# A nanobody against a bacterial Trm112 family protein

An arginine on a strand of the target, a bacterial Trm112 family protein, presented two different surfaces to a nanobody: a long side chain against which a binder tyrosine lay, and a positive charge close to a binder arginine. Acidic loop residues and several hydrophobic side chains shared the site with it.

Target sequence: MPIKDELLKILCCPVSKETVRMMTKKELEQVNSHITDSSCILIEFRSVGGEIIDQKLEEGLITIDEKIIYQVRNNIPHMIPEQGIYVPIDFQFTQLEAT

Starting nanobody: DVQLVESGGGVVQPGGSLRLSCVASGYTGIFLLMGWYRQAPGKEREKVAHIDINLRTKYADSAKGRFTISRDESKNTVYLQMNSLRPEDTAAYYCRAYDNDYYEIYWGQGTLVTVSS

Folding the sequences together gives this model.
């Protein structure tokens, strides 16, 4: 069950106050592929609280500036500041092909 | 199918102006977020500006004061007014749109801007 649009309108990043949006399926797959790929040593997803993210995300909210991700599990957004996930500066979402 | 088509690129002298347009087709809703990105030869693609459904805007530092993003209220069309153009603004400019109905990002094919005397 997707997050209700009404809730998304009032949610913002608790750290930066930036508006958040749902991650695309392609964005989520790209993040998860790096989390689960043992060869992905140079790209590290780390929480604001300092923990390395090593489990796949089910769904995510991302700031409009694409800097911080918050997990959504069972349609519940986990919007706790320490649980925000930094998008590494050198990580880039692949967005070149429509197909 | 959703398609974004950019137009308005061209060759202009330093100090000149151009207005880019991006027209969406194949989408009946209103995009939550639309924006412009650019990629110069040999460089990574970078955000230039975005505008959301509430007309709130944000600009990259390189664009502030010279570029203005705007959006047609009745259509999914976004514009980029580029003034005081410099040679370093030479790039392919790409339109991007995010839809909140399907959580998808769409890109245009780009329009080339060359600033040269």
């Amino acid at each position: 069950m997707p997050i209700k649009d009404e809730l998304l309108k009032i949610l913002c990043c608790p750290v930066s106050k930036e508006t958040v949006r749902m991650m695309t399926k392609k964005e989520l797959e790209q993040v998860n592929s790096h989390i689960t790929d043992s060869s992905c040593i140079l790209i590290e997803f780390r929480s604001v609280g300092g923990e390395i993210i090593d489990q796949k995300l089910e769904e995510g909210l991302i700031t409009i500036d694409e800097k911080i991700i918050y997990q959504v599990r069972n349609n519940i957004p986990h919007m706790i500041p320490e649980q925000g996930i930094y998008v590494p500066i050198d990580f880039q979402f692949t967005q070149l092909e429509a197909t | 199918d959703v398609q974004l088509v950019e137009s308005g690129g061209g060759v202009v002298q330093p100090g000149g102006s151009l207005r880019l347009s991006c027209v969406a087709s194949g989408y009946t809703g209103i995009f939550l977020l639309m924006g412009w990105y650019r990629q110069a030869p040999g460089k990574e693609r970078e955000k230039v500006a975005h505008i959301d459904i509430n007309l709130r805007t944000k600009y990259a530092d390189s664009a502030k004061g010279r570029f203005t993003i705007s959006r047609d209220e009745s259509k999914n069309t976004v514009y980029l007014q580029m003034n005081s153009l410099r040679p370093e603004d030479t790039a392919a400019y790409y339109c991007r749109a995010y839809d909140n109905d399907y959580y998808e990002i769409y890109w245009g094919q780009g329009t080339l801007v060359t600033v040269s005397s």

All structures and changes in binding described here were predicted by computation, and none was observed experimentally. Residues are numbered sequentially along each chain, not by an antibody convention.

In the starting design, CDR3 residues Y98 and R96 met that arginine, target R21, while Y103 and I105 rested on target M22 and T24, respectively. Binder R96 and K58 formed salt bridges with target E66 and E18, and binder L33 lay against target I64. Each variant was made from the baseline, the best design up to that point, and compared with it. Replacements came in pairs, so each outcome belonged to the pair.

Variant 1. R96Y and Y103H, both in CDR3, were predicted to be damaging. The variant could not be placed reliably on the target, so its contacts were unknown. Losing the salt bridge to target E66 and shrinking the ring on target M22 may have outweighed any relief of repulsion near target R21. The starting design remained the baseline.

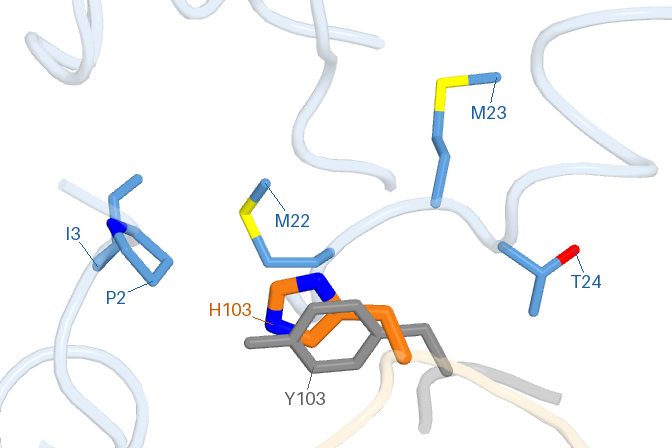
Y103H near target P2, I3, M22, M23 and T24, with the old side chain gray, the new one orange and target residues blue. The close-ups each come from a single predicted structure, whose polar contacts are dashed; some don't hold up in repeat predictions, and the text doesn't count them.

Variant 2. L33V in CDR1 with I105F in CDR3 was predicted to be advantageous and became the baseline. Valine preserved the contact with target I64, while phenylalanine reached target R21 as well as T24, plausibly because a flat ring fits well against arginine. Elsewhere, binder D52, I53 and R56 gained contacts with target T19, K9 and the K17 backbone, respectively, and binder E44 lost its hydrogen bond to target Q92.

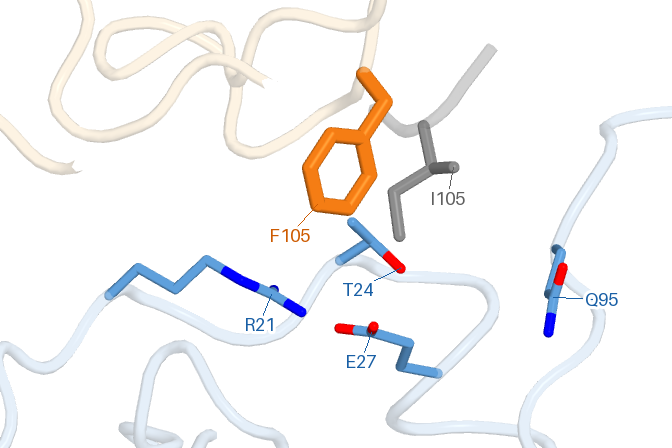
I105F beside target R21, T24, E27 and Q95.

Variant 3. For the CDR3 pair R96G and D101S, the predicted effect was severely damaging. In the baseline, R96 only grazed target E66 and D101 sat near the like charge of target D5, contacts that hardly explained so large a loss. No dependable complex emerged; glycine may have loosened the base of the loop.

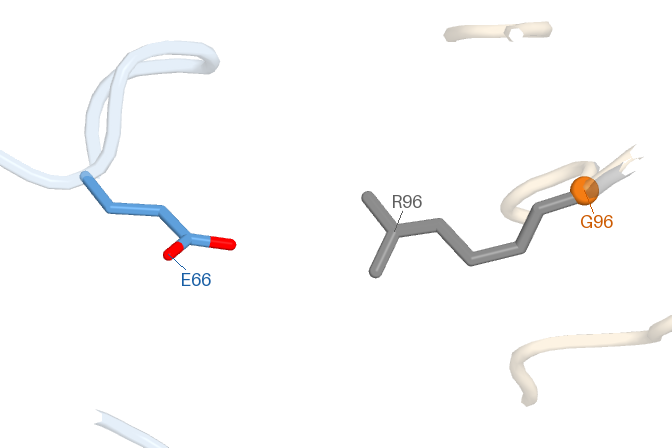
R96G, superimposed on the baseline pose, near target E66.

Variant 4. The CDR2 replacements I53Y and N54K were predicted to be advantageous, and both were carried forward. Isoleucine had simply rested on target K9, whereas tyrosine lay against K9 and T19 and hydrogen-bonded to the K9 backbone. Binder N54 had brushed the same residues, but K54 found no lasting partner, making tyrosine the likelier contributor. Binder K47 and D52 also gained contacts with target I64, and binder R45 with target Q95.

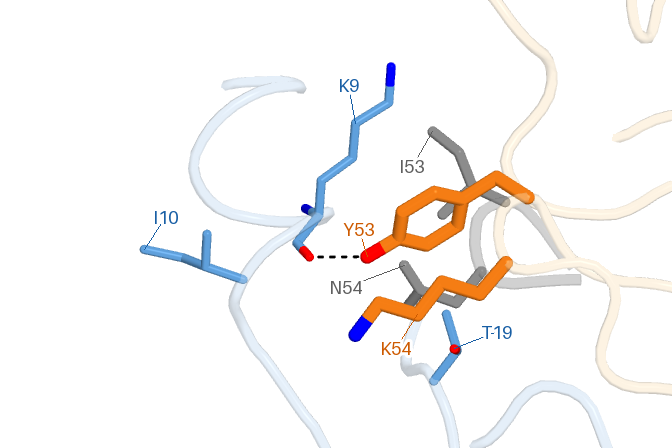
I53Y and N54K with target K9, I10 and T19.

Variant 5. Combining D52M in CDR2 with Y103V in CDR3 was predicted to be highly damaging, and left the binding arrangement uncertain. D52 had hydrogen-bonded to target T19 and touched I64; Y103 had bonded to the target I3 backbone while lying on M22. Neither hydrophobic substitute was suited to making those bonds, a possible cause of the loss.

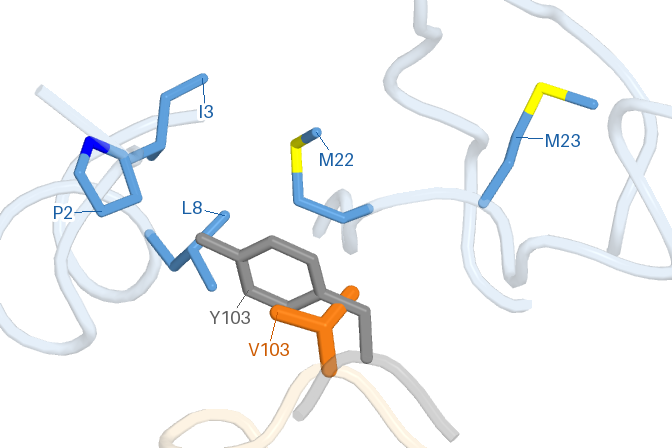
Y103V, overlaid on the baseline pose, among target P2, I3, L8, M22 and M23.

Variant 6. R56G in CDR2 and Y103R in CDR3 had a damaging predicted effect. Glycine gave up hydrogen bonds to target T19 and the K17 backbone. Binder R103 stayed on target M22 and formed a salt bridge with E59, but lacked the bond to the I3 backbone. The new ion pair apparently did not repay these losses, which extended to framework contacts with target I64 and Q95.

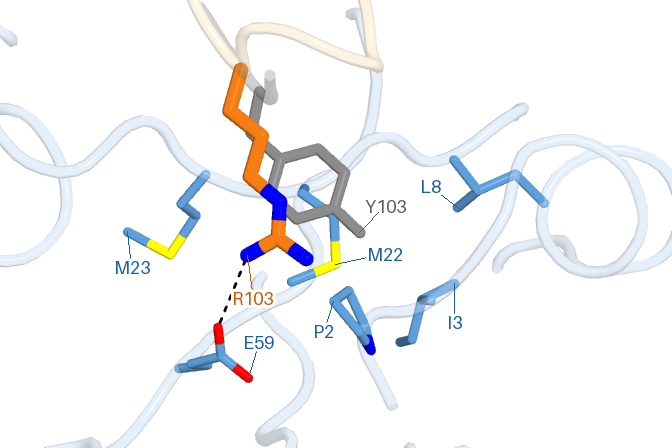
Y103R with target residues including I3, M22 and E59.

Variant 7. The neighbouring CDR2 replacements D52E and Y53L were predicted to be damaging. Glutamate retained the contacts with target T19 and I64, but its longer side chain brought negative charge close to target E18. Leucine kept none of the tyrosine's hold on target K9 and T19. Repulsion, lost packing or both could have been responsible.

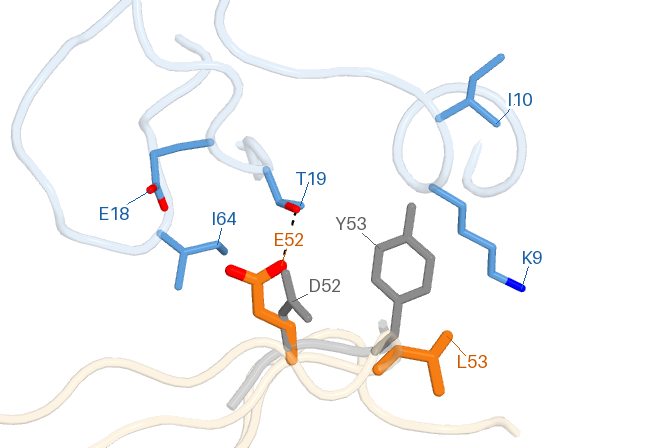
D52E and Y53L beside target K9, I10, E18, T19 and I64.

Variant 8. L32W in CDR1, paired with R96P in CDR3, was predicted to be severely damaging. L32 had fitted against target K9 and R21, while R96 had a salt bridge to target E66 and a hydrogen bond to Q95. With no trustworthy structure for the variant, the explanation was conjectural: tryptophan may have been too bulky, and proline, unable to make either polar contact, may also have distorted the backbone.

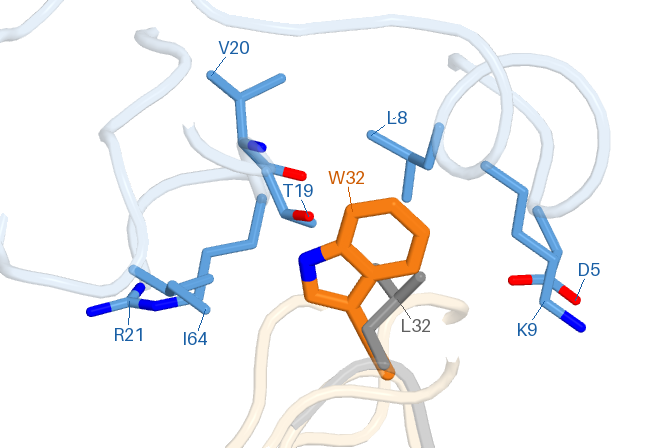
L32W, placed on the baseline pose, among target residues including L8, K9, T19 and R21.

Variant 9. With Y53S and K58D in CDR2, the predicted result was damaging. Serine made no persistent contact where tyrosine had spanned target K9 and T19. Binder K58 had formed salt bridges with target E18 and D65, whereas aspartate scarcely reached D65. An acid was presumably a poor match for this acidic patch.

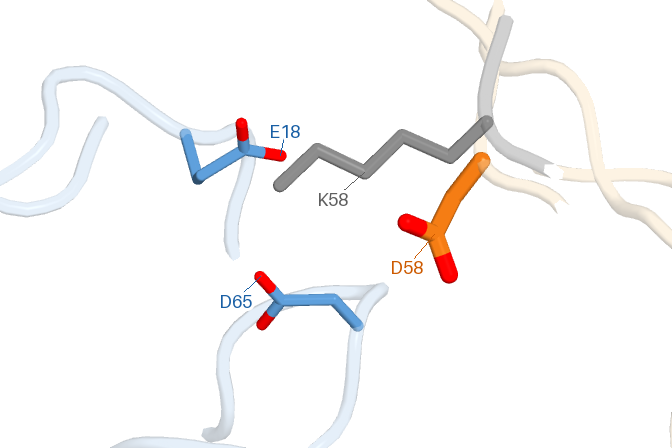
K58D near target E18 and D65.

Variant 10. R56K in CDR2 and N100S in CDR3 were predicted to be strongly advantageous, and this variant succeeded variant 4 as the baseline. Lysine exchanged the arginine's hydrogen bonds to target K17 and T19 for a salt bridge with E18. Serine, like asparagine, touched and hydrogen-bonded to target D5, and the backbone of binder I30 gained a bond to target K9. Better charge pairing was a plausible explanation, although the smaller serine may also have helped the loops settle.

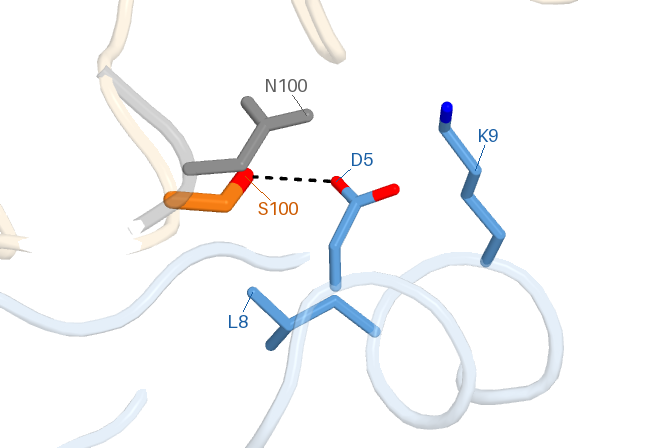
N100S with target D5, L8 and K9.

Variant 11. The combination of L32S in CDR1 and Y53L in CDR2 was predicted to be highly damaging. L32 had nestled among target L8, K9, T19 and R21, with Y53 also covering K9 and T19. Neither new side chain held a steady contact, and binder I30 and S100 lost their bonds to target K9 and D5. The packing in this region seemed to support the polar contacts around it.

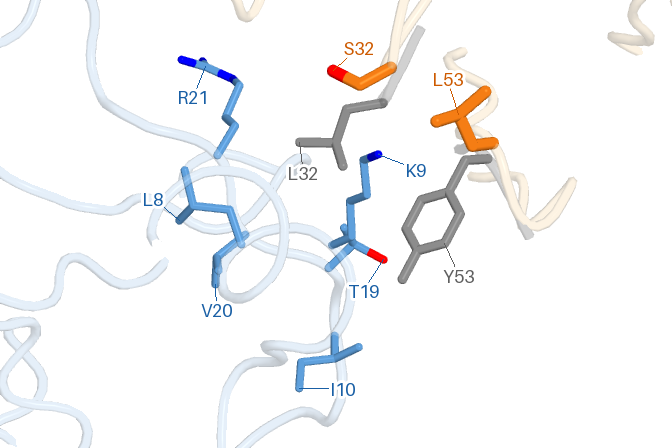
L32S and Y53L near target residues including L8, K9, T19 and R21.

Variant 12. K56M in CDR2 with Y103N in CDR3 came out as severely damaging in the prediction. Uncharged methionine lost the salt bridge to target E18. Asparagine still touched target M22, but bonded to the backbone of M23 instead of I3. That alternative bond apparently failed to compensate, and CDR1 also lost contacts with target L8 and K9.

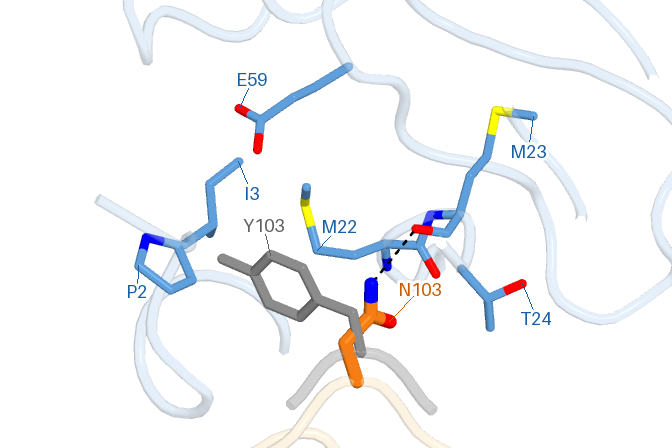
Y103N among target residues including I3, M22 and M23.

Variant 13. Y53L in CDR2 and Y98R in CDR3 were together predicted to be highly damaging, and no convincing complex was obtained. Y98 had lain against target R21 and hydrogen-bonded to the M22 backbone. Arginine there would probably have set one positive charge against another, while leucine could not supply the bond from Y53 to the target K9 backbone.

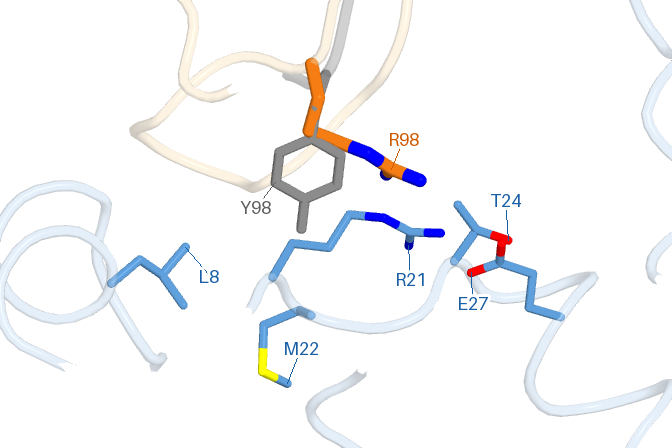
Y98R, superimposed on the baseline pose, with target L8, R21, M22, T24 and E27.

Variant 14. H50W in CDR2, accompanied by the reversion S100N in CDR3, was predicted to be severely damaging. Tryptophan kept the histidine's packing against target I64 and D65 and added a bond to the I64 backbone. Asparagine maintained the contacts with target D5, and binder K47 gained a salt bridge to target E66. Only the bond from binder I30 to target K9 disappeared, so the contacts did not account for the size of the loss.

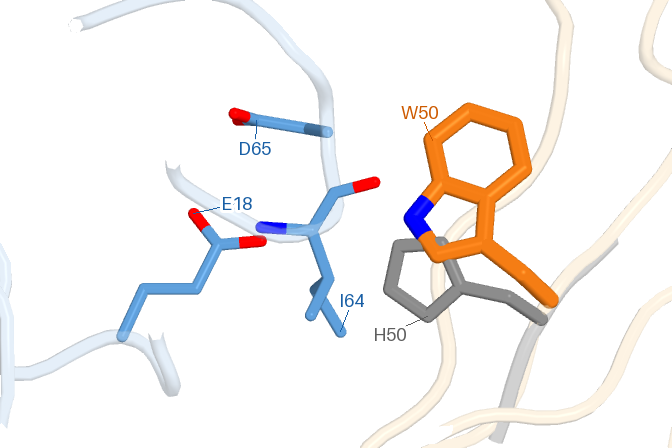
H50W beside target E18, I64 and D65.

Variant 15. For K58N in CDR2 and Y103I in CDR3, the predicted effect was highly damaging. Asparagine escaped the like charge of target K67 but forfeited the salt bridges to E18 and D65. Isoleucine touched target P2 and M22 without bonding to the I3 backbone, and binder I30, L32 and K47 also lost contacts. Hydrophobic contact seemed an inadequate exchange for these polar interactions.

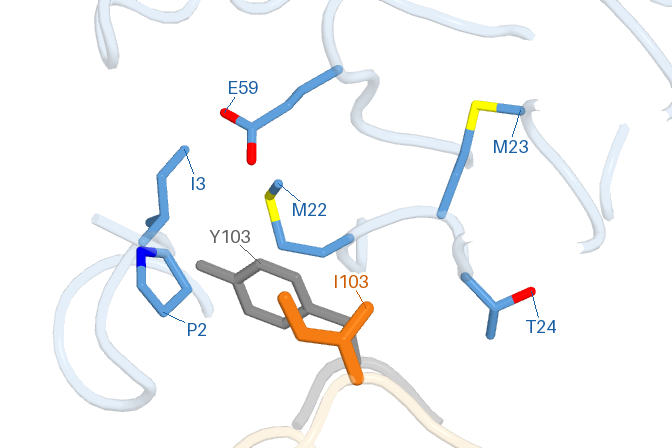
Y103I near target residues including P2, I3 and M22.

Variant 16. H50R in CDR2 and Y98F in CDR3 were predicted to be severely damaging. The variant had no well-defined placement on the target. Arginine may have fitted poorly where histidine had rested on target I64 and D65, and phenylalanine lacked the hydroxyl for bonding to the target M22 backbone. The baseline was retained.

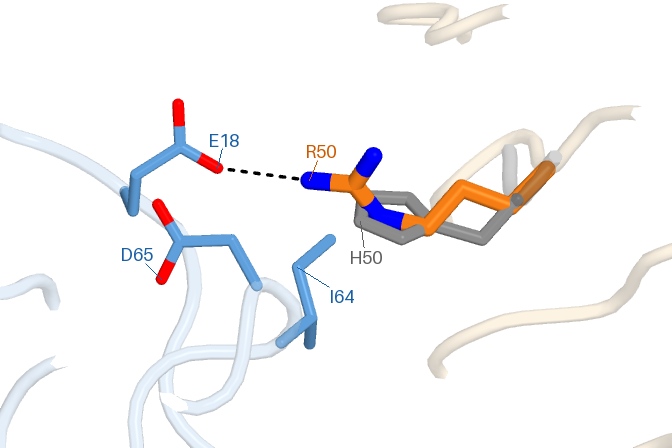
H50R, overlaid on the baseline pose, with target E18, I64 and D65.

The best design overall was variant 10, which carried L33V, I53Y, N54K, R56K, N100S and I105F. Its interface was modelled with confidence, and its predicted binding was far better than that of the starting nanobody.

Final nanobody: DVQLVESGGGVVQPGGSLRLSCVASGYTGIFLVMGWYRQAPGKEREKVAHIDYKLKTKYADSAKGRFTISRDESKNTVYLQMNSLRPEDTAAYYCRAYDSDYYEFYWGQGTLVTVSS

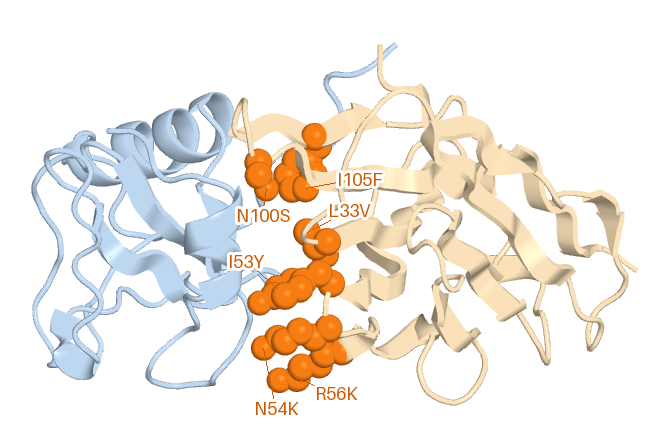
The whole final complex, with the target pale blue, the binder pale orange and side chains that differ from the start as orange spheres.

The predictions favored binder tyrosines that combined packing with a hydrogen bond to the target backbone: Y53 at target K9, Y98 at R21 and M22, and Y103 at M22 and I3. The preferred design also set L32 and F105 against target R21, and V33 and H50 against target I64. Its lysines at 56 and 58 met the acidic patch of target E18 and D65, its R96 paired with target E66, and its short polar D52 and S100 bonded to target T19 and D5.

Bearing in mind that every replacement had a partner, the predictions argued against giving up those tyrosines, removing the positive charge at binder position 56, 58 or 96, lengthening D52, enlarging H50, or making L32 much larger or smaller. They favored side chains matched to the site in size and charge, with added contacts alone offering no assurance of stronger predicted binding.